User: Which surface of the target does this binder cover? The target is a Roadblock/LAMTOR2 domain-containing protein from Ustilaginomycotina, and the design is a 68-residue minibinder.

Target sequence: MTESGTHVSIETGPNPRPLSSWPLSPDRKSPMPPCSSSTSTPPAEIEATLTRLSSHQGVLGCLVLSRHDGLVIRSGGQMFDPSGPGAKQRAELLKSVTRLVKSSVESLARDIKAIDDSDELGFLRVRTKKYEIMITPNDKYLLVVLQDPNTGTQ

Starting binder: SIEELERRYRRAKRRYERMMKRVRERMEAAGGGDPALEREYLRLELLRLIALQDYLLDRIQELRRQNQ

Here is the predicted structure of the unmutated complex.
């Protein structure tokens, strides 16, 4: 409100309005307007939106996987941070979660189609003692959110 | 409320779906293979999916709050 043009860039872009975890300092020295391929593409807006998703209470991390081969396209949140102390354990967790997601979605999607070929898996929620894993597939992606199962109750 | 969260999600879902339809029509008119249109379609698909996850997280949290 006091800094004109500091809130939100009009372009689809590198500075979407985040809920809490995105820097609020607009860069008026940005050397060029964002080009369509770099500012309206998945990297910038997707990162901001994944950061907002990760800002929900109790969310430990998120993953975007390719639907076809299960490759990790993006990872976010502290539990999937690839650097720093504990990175080896976090990488193993990521690998294990990815394997679980791919196996579960493949099996369930196949069996759902066998019941009714016009149906599709919409949402899968796996609750364990340590984690709640929420998996939302579509034609291109598997979106995975890892959350503390006791969020809001403890 | 749960109804309010669901209405917000349906509104966002329909908005993204309309935008995706328009991009798909432009892709078909261009004969396919336009990289900028393909990137825009993928962006919208992922944003729609994230909107669903946002709703599900909010709904689960609200249900937990109501049961306290």
């Amino acid at each position: 409100m006091t800094e004109s043009g500091t809130h939100v860039s009009i372009e689809t872009g590198p500075n979407p309005r985040p809920l809490s975890s995105w820097p609020l300092s607009p860069d008026r020295k940005s050397p060029m307007p964002p080009c369509s391929s770099s500012t309206s593409t998945p990297p910038a807006e997707i990162e901001a939106t994944l950061t907002r998703l990760s800002s929900h209470q109790g969310v430990l991390g998120c993953l975007v996987l390719s639907r076809h081969d299960g490759l990790v396209i993006r990872s976010g949140g502290q539990m999937f941070d690839p650097s720093g102390p504990g990175a080896k354990q976090r990488a193993e967790l990521l690998k294990s979660v990815t394997r679980l997601v791919k196996s579960s979605v493949e099996s369930l999607a196949r069996d759902i189609k066998a019941i009714d070929d016009s149906d599709e898996l919409g949402f899968l929620r796996v609750r364990t003692k340590k984690y709640e894993i929420m998996i939302t597939p579509n034609d291109k992606y598997l979106l995975v959110v890892l959350q503390d199962p006791n969020t809001g109750t403890q | 409320s749960i109804e309010e969260l669901e209405r917000r999600y349906r509104r966002a879902k329909r908005r993204y779906e309309r935008m995706m339809k328009r991009v798909r029509e432009r892709m078909e008119a261009a004969g396919g293979g336009d990289p900028a249109l393909e990137r825009e379609y993928l962006r919208l698909e992922l944003l729609r999916l994230i909107a669903l996850q946002d709703y599900l997280l909010d709904r689960i949290q609200e249900l937990r709050r109501q049961n306290q």

Advisor: The binder's second helix lies across a target helix and the neighboring strands. The target offers a hydrophobic patch that includes Ile46, Leu50, Leu53, Met134 and Leu143, bordered by polar residues such as His56, Arg125, Glu132 and Lys140. Every structure and binding effect described here is computed, not measured.

User: Each round mutates the reference, the best binder so far. What does Glu25 to Arg do to the starting design?

Advisor: It is predicted to bind better and becomes the reference. Position 25, on the binder's first helix, makes no lasting target contact with either side chain. The binder shifts its pose, but direct contacts do not explain the gain.

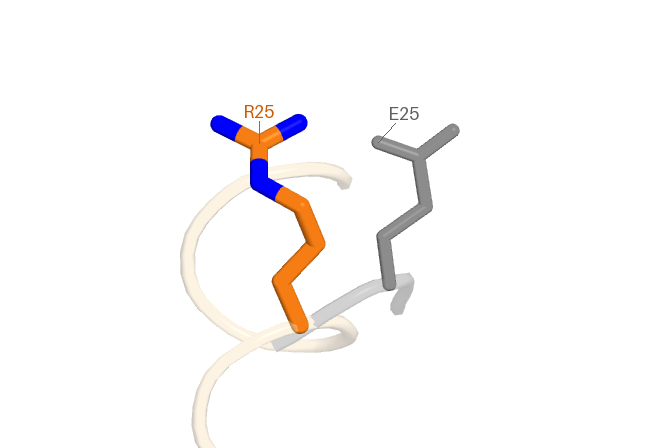
Glu25 to Arg, with the old side chain gray and the new one orange; target residues, blue in close-ups, are too distant to appear here. These views use one predicted model apiece and draw its polar contacts as dashes; the description keeps to bonds found in a majority of the models.

User: What about Leu47 to Met together with Leu56 to Met?

Advisor: Predicted binding is about the same, so both leucines stay. On the second helix, Met47 keeps leucine's packing against target Glu45 and Ile46 and also reaches Thr49, while Met56 still rests on target Phe123. Methionine seems a workable hydrophobic substitute in this pair.

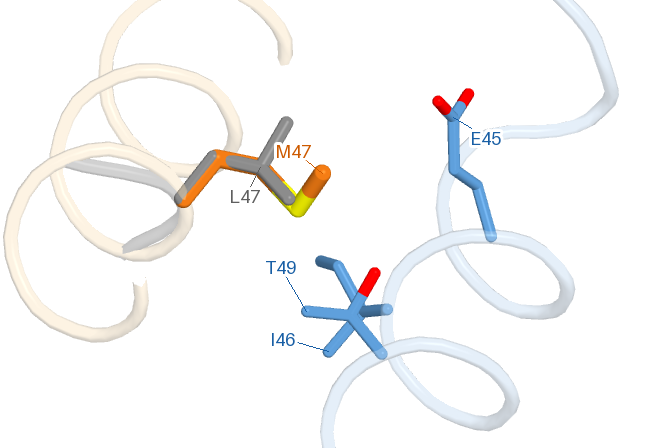
Leu47 to Met beside target Glu45, Ile46 and Thr49, with the old binder laid onto the new pose.

User: And Leu49 to Tyr?

Advisor: This variant is predicted to bind far worse and is dropped. Leu49 sits against Thr136 and Leu143 on the target's strands. With tyrosine, the binder cannot be placed reliably, so there are no new contacts to read. A bulky ring ending in a hydroxyl may simply not fit there.

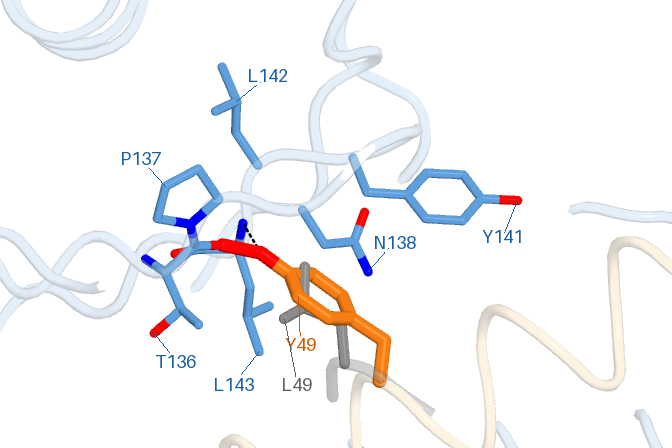
Leu49 to Tyr among target residues including Thr136, Asn138, Tyr141 and Leu143.

User: How does Asp54 to Glu fare with Asp58 to Leu?

Advisor: The pair is predicted to bind far better, and both mutations enter the reference. Each aspartate makes a hydrogen bond to target His56. The longer Glu54 keeps that bond, packs against target Leu53 and His56, and forms a salt bridge with Arg52. Leu58 trades its predecessor's hydrogen bond for packing against the histidine.

As the pose shifts, binder Gln61 gains a hydrogen bond to target Gln147 and contact with Thr151, and binder Arg64 meets Gly152, although binder Leu57 leaves Val145. Longer reach and a nonpolar partner for His56 could both help, but this round cannot separate them.

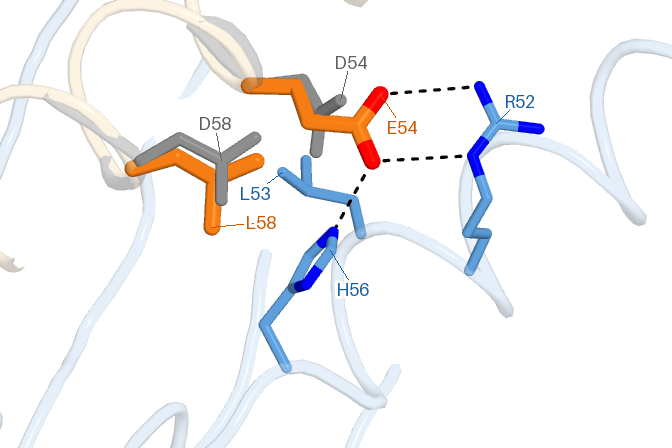
Asp54 to Glu and Asp58 to Leu with target Arg52, Leu53 and His56, the old binder overlaid on the new pose.

User: What happens with Lys21 to Glu?

Advisor: The prediction is essentially unchanged, and the reference keeps Lys21. Neither side chain engages the target steadily from this spot on the first helix, which may be why reversing the charge matters little.

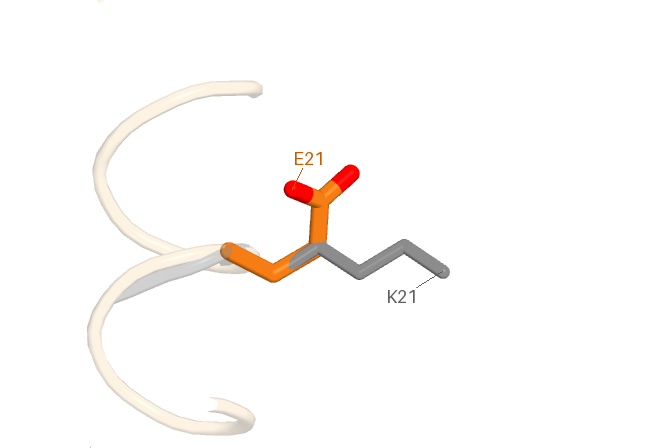
Lys21 to Glu, with the old binder overlaid on the new pose and no target residue near enough to draw.

User: And Arg39 to His?

Advisor: It is predicted to bind about as well, so Arg39 stays. This second-helix position has no persistent target partner before or after. In the shifted pose, binder Arg15 gains a salt bridge to target Glu45 and binder Arg64 loses touch with Gly152, without a net benefit.

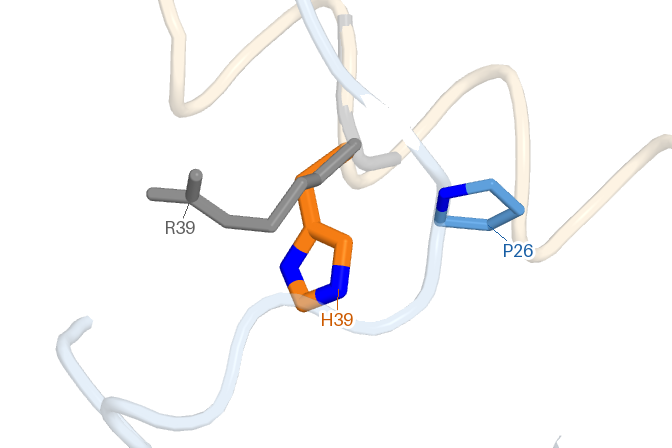
Arg39 to His near target Pro26, with the old binder superimposed on the new pose.

User: What comes of Glu54 to Met plus Arg64 to Leu?

Advisor: Binding is predicted to be far worse, and neither mutation is kept. In the reference, Glu54 pairs with target Arg52 and hydrogen-bonds to His56. Binder Arg64 pairs with target Glu132, despite lying near the positive Arg125 and Arg127. The variant has no dependable pose. Removing both salt bridges is a plausible cause, though neither mutation can be blamed alone.

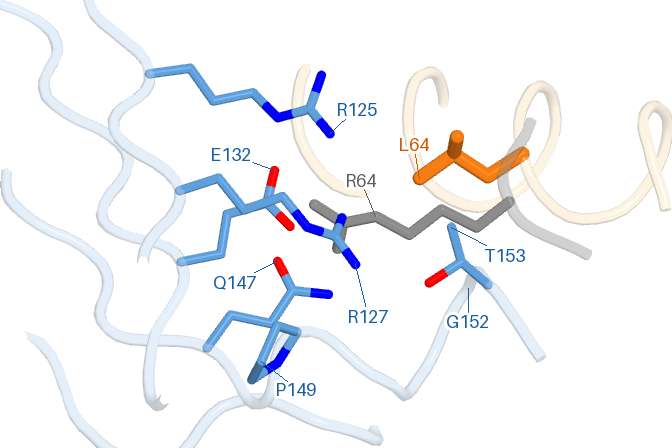
Arg64 to Leu, with target residues including Arg125, Arg127, Glu132 and Gly152.

User: How about Leu49 to Asn with Gln61 to Thr?

Advisor: Together they are predicted to bind far worse, so the reference stands. Leu49 touches target Thr136, Asn138 and Leu143, whereas Asn49 retains only Thr136. Thr61 preserves the contacts with target Gln147 and Thr151 but lacks glutamine's hydrogen bond to the Gln57 backbone. Packing also rearranges elsewhere along the helix. A polar amide probably suits the hydrophobic patch poorly, but the shorter side chain at 61 may share the cost.

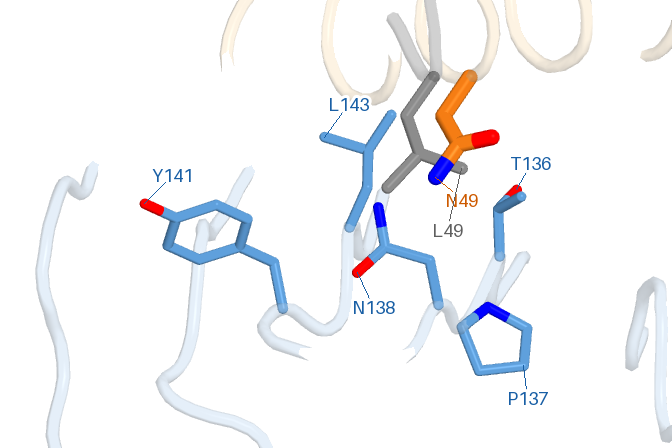
Leu49 to Asn beside target Thr136, Pro137, Asn138, Tyr141 and Leu143.

User: What does Leu56 to Pro do?

Advisor: The proline variant is predicted to bind worse and is set aside. It still touches target Phe123, as leucine does, but binder Leu49, Ile50 and Leu52 lose contact with target Asn138, Leu143 and Thr136, respectively. Proline lacks the backbone hydrogen that a helix uses for bonding. Since methionine is tolerated here in the earlier pair, a disturbed helix is the likely explanation.

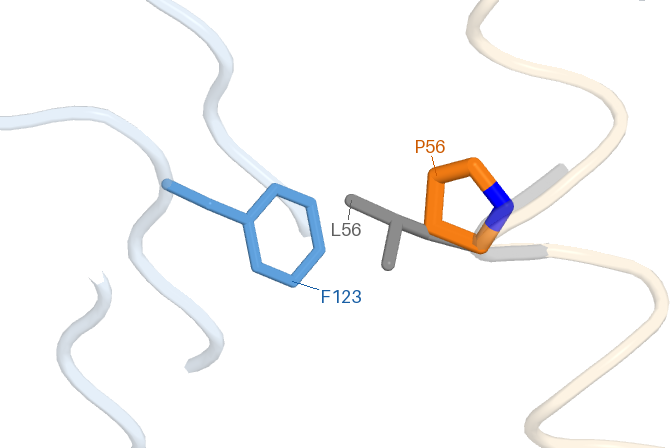
Leu56 to Pro against target Phe123, with the old binder laid onto the new pose.

User: And Glu54 to Ile?

Advisor: It is predicted to bind worse, so Glu54 remains. Isoleucine keeps the packing against target Leu53 and His56 and adds Trp22, but cannot form the Arg52 salt bridge or the His56 hydrogen bond. Binder Gln61 also loses its bond to target Gln147. Extra packing apparently does not make up for these polar interactions.

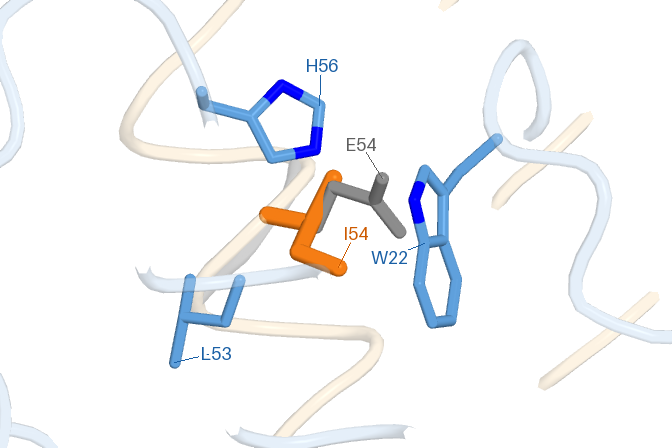
Glu54 to Ile with target Trp22, Leu53 and His56, the old binder overlaid on the new pose.

User: What is the effect of Leu47 to His?

Advisor: Worse binding is predicted, and Leu47 is retained. Histidine keeps leucine's contacts with target Glu45 and Ile46, adding a hydrogen bond to Glu45 and packing against Thr49, so the contacts alone do not explain the loss. Given methionine's tolerance, a polar ring may be a poorer cover for target Ile46 than a nonpolar chain.

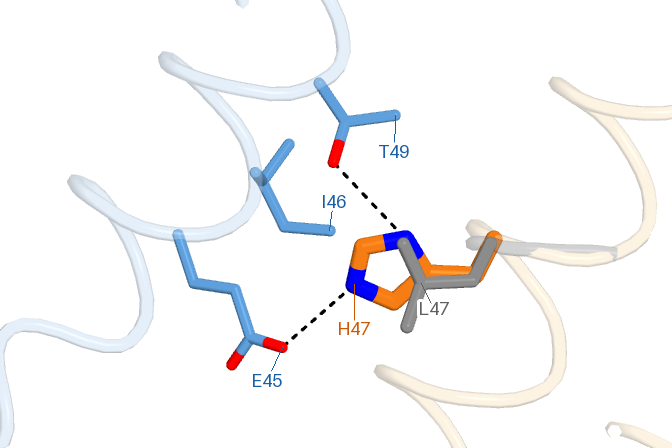
Leu47 to His beside target Glu45, Ile46 and Thr49, with the old binder superimposed on the new pose.

User: What about the binder's own Glu45 to Met?

Advisor: This design is predicted to bind better and takes over as the reference. Glutamate forms a salt bridge with Lys140 in a target loop, while methionine packs against that same lysine in a shifted pose. Lysine has a long hydrocarbon stem, and covering it may be worth more than a charge pair that competes with water.

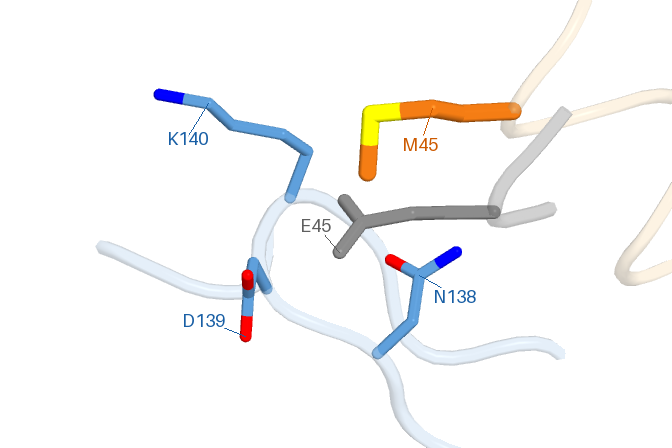
Binder Glu45 to Met next to target Asn138, Asp139 and Lys140.

User: How do Glu40 to Ala and Leu42 to Phe fare together?

Advisor: They leave predicted binding about level and are not carried forward. Glu40 only grazes target Pro42, and alanine has no regular partner. Phe42, like leucine, lies against target Lys140 and makes a backbone hydrogen bond to Tyr141, so the larger ring adds no evident interaction.

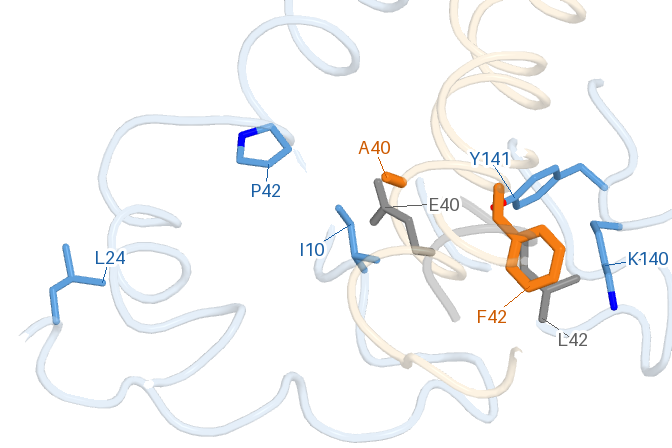
Leu42 to Phe and Glu40 to Ala, with target residues including Pro42, Lys140 and Tyr141.

User: And Glu38 to Arg with Arg39 to Met?

Advisor: No appreciable change in binding is predicted, and the reference holds. Neither second-helix position makes sustained contact with the target in either version. The pose shifts and binder Gln53 loses its packing against target Met134, apparently at little cost.

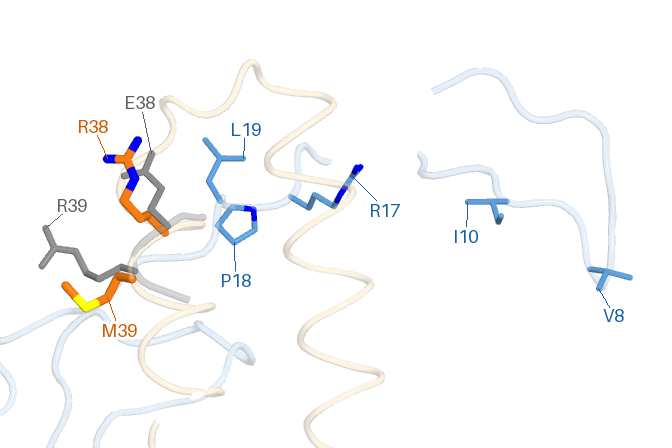
Arg39 to Met and Glu38 to Arg, with target Val8, Ile10, Arg17, Pro18 and Leu19.

User: What happens with Leu58 to Asn?

Advisor: The variant is predicted to bind worse, so Leu58 stays. Asparagine hydrogen-bonds to target His56 where leucine packs against it. Meanwhile, binder Glu54 loses its own bond to His56, and binder Gln61 loses its bond to Gln147. This suggests that a nonpolar residue at 58 supports the histidine without competing with Glu54.

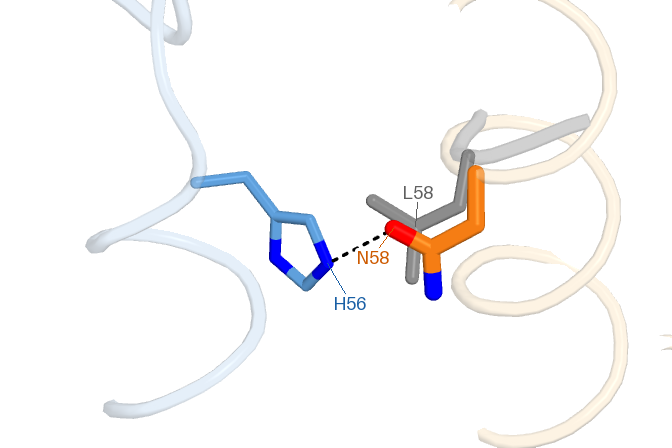
Leu58 to Asn beside target His56.

User: What about Ile60 to Arg?

Advisor: It is predicted to bind worse and is not adopted. Ile60 packs against target Phe123, Arg125 and Met134. Arginine keeps only the Arg125 packing and gains a salt bridge to Glu132, while bringing positive charge close to target Arg125 and Arg127. Binder Arg64 is no longer close to Arg125, and binder Gln61 loses its Gln147 bond. Lost packing and repulsion probably outweigh the new bridge.

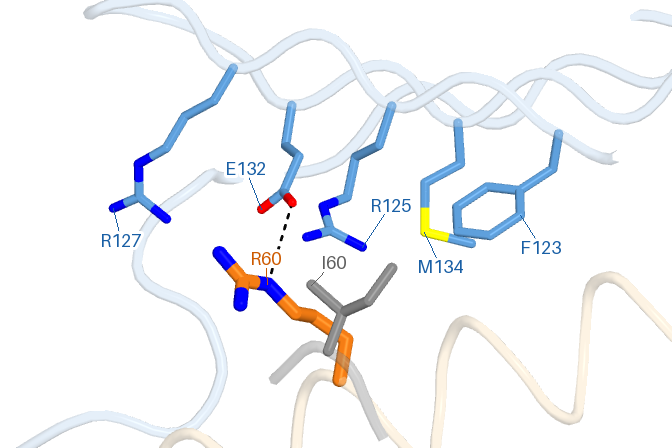
Ile60 to Arg among target Phe123, Arg125, Arg127, Glu132 and Met134.

User: Which design comes out best overall?

Advisor: The one carrying Glu25 to Arg, Glu45 to Met, Asp54 to Glu and Asp58 to Leu. It is predicted to bind far better than the start, with a confidently modelled interface.

Final binder: SIEELERRYRRAKRRYERMMKRVRRRMEAAGGGDPALEREYLRLMLLRLIALQEYLLLRIQELRRQNQ

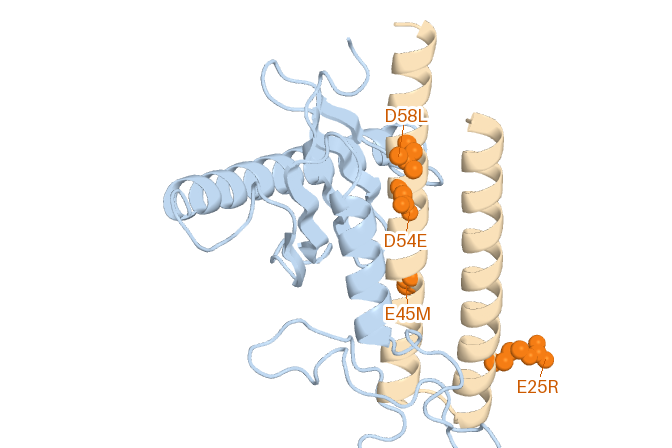
The final complex, with the target pale blue, the binder pale orange and the side chains that differ from the start as orange spheres.

User: So what does this target want from a binder?

Advisor: The predictions favor a helix with a largely aliphatic face: leucine at 49, leucine or methionine at 47 and 56, and isoleucine at 60. Binder Leu46, Ile50 and Leu57 extend that face, and Gln53 hydrogen-bonds to target Thr136 and the Met134 backbone, though no round tests those positions.

Around this core, they favor binder Glu54 reaching target Arg52 and His56, binder Leu58 against that histidine, and binder Met45 against target Lys140. Binder Gln61 and Arg64 add polar contacts whose individual worth is unresolved, and Arg25 is favored without a clear structural reason.

They argue against tyrosine and possibly asparagine at binder position 49, histidine at 47, a nonpolar residue at 54, proline at 56, asparagine at 58, and arginine at 60, beside the target's own arginines.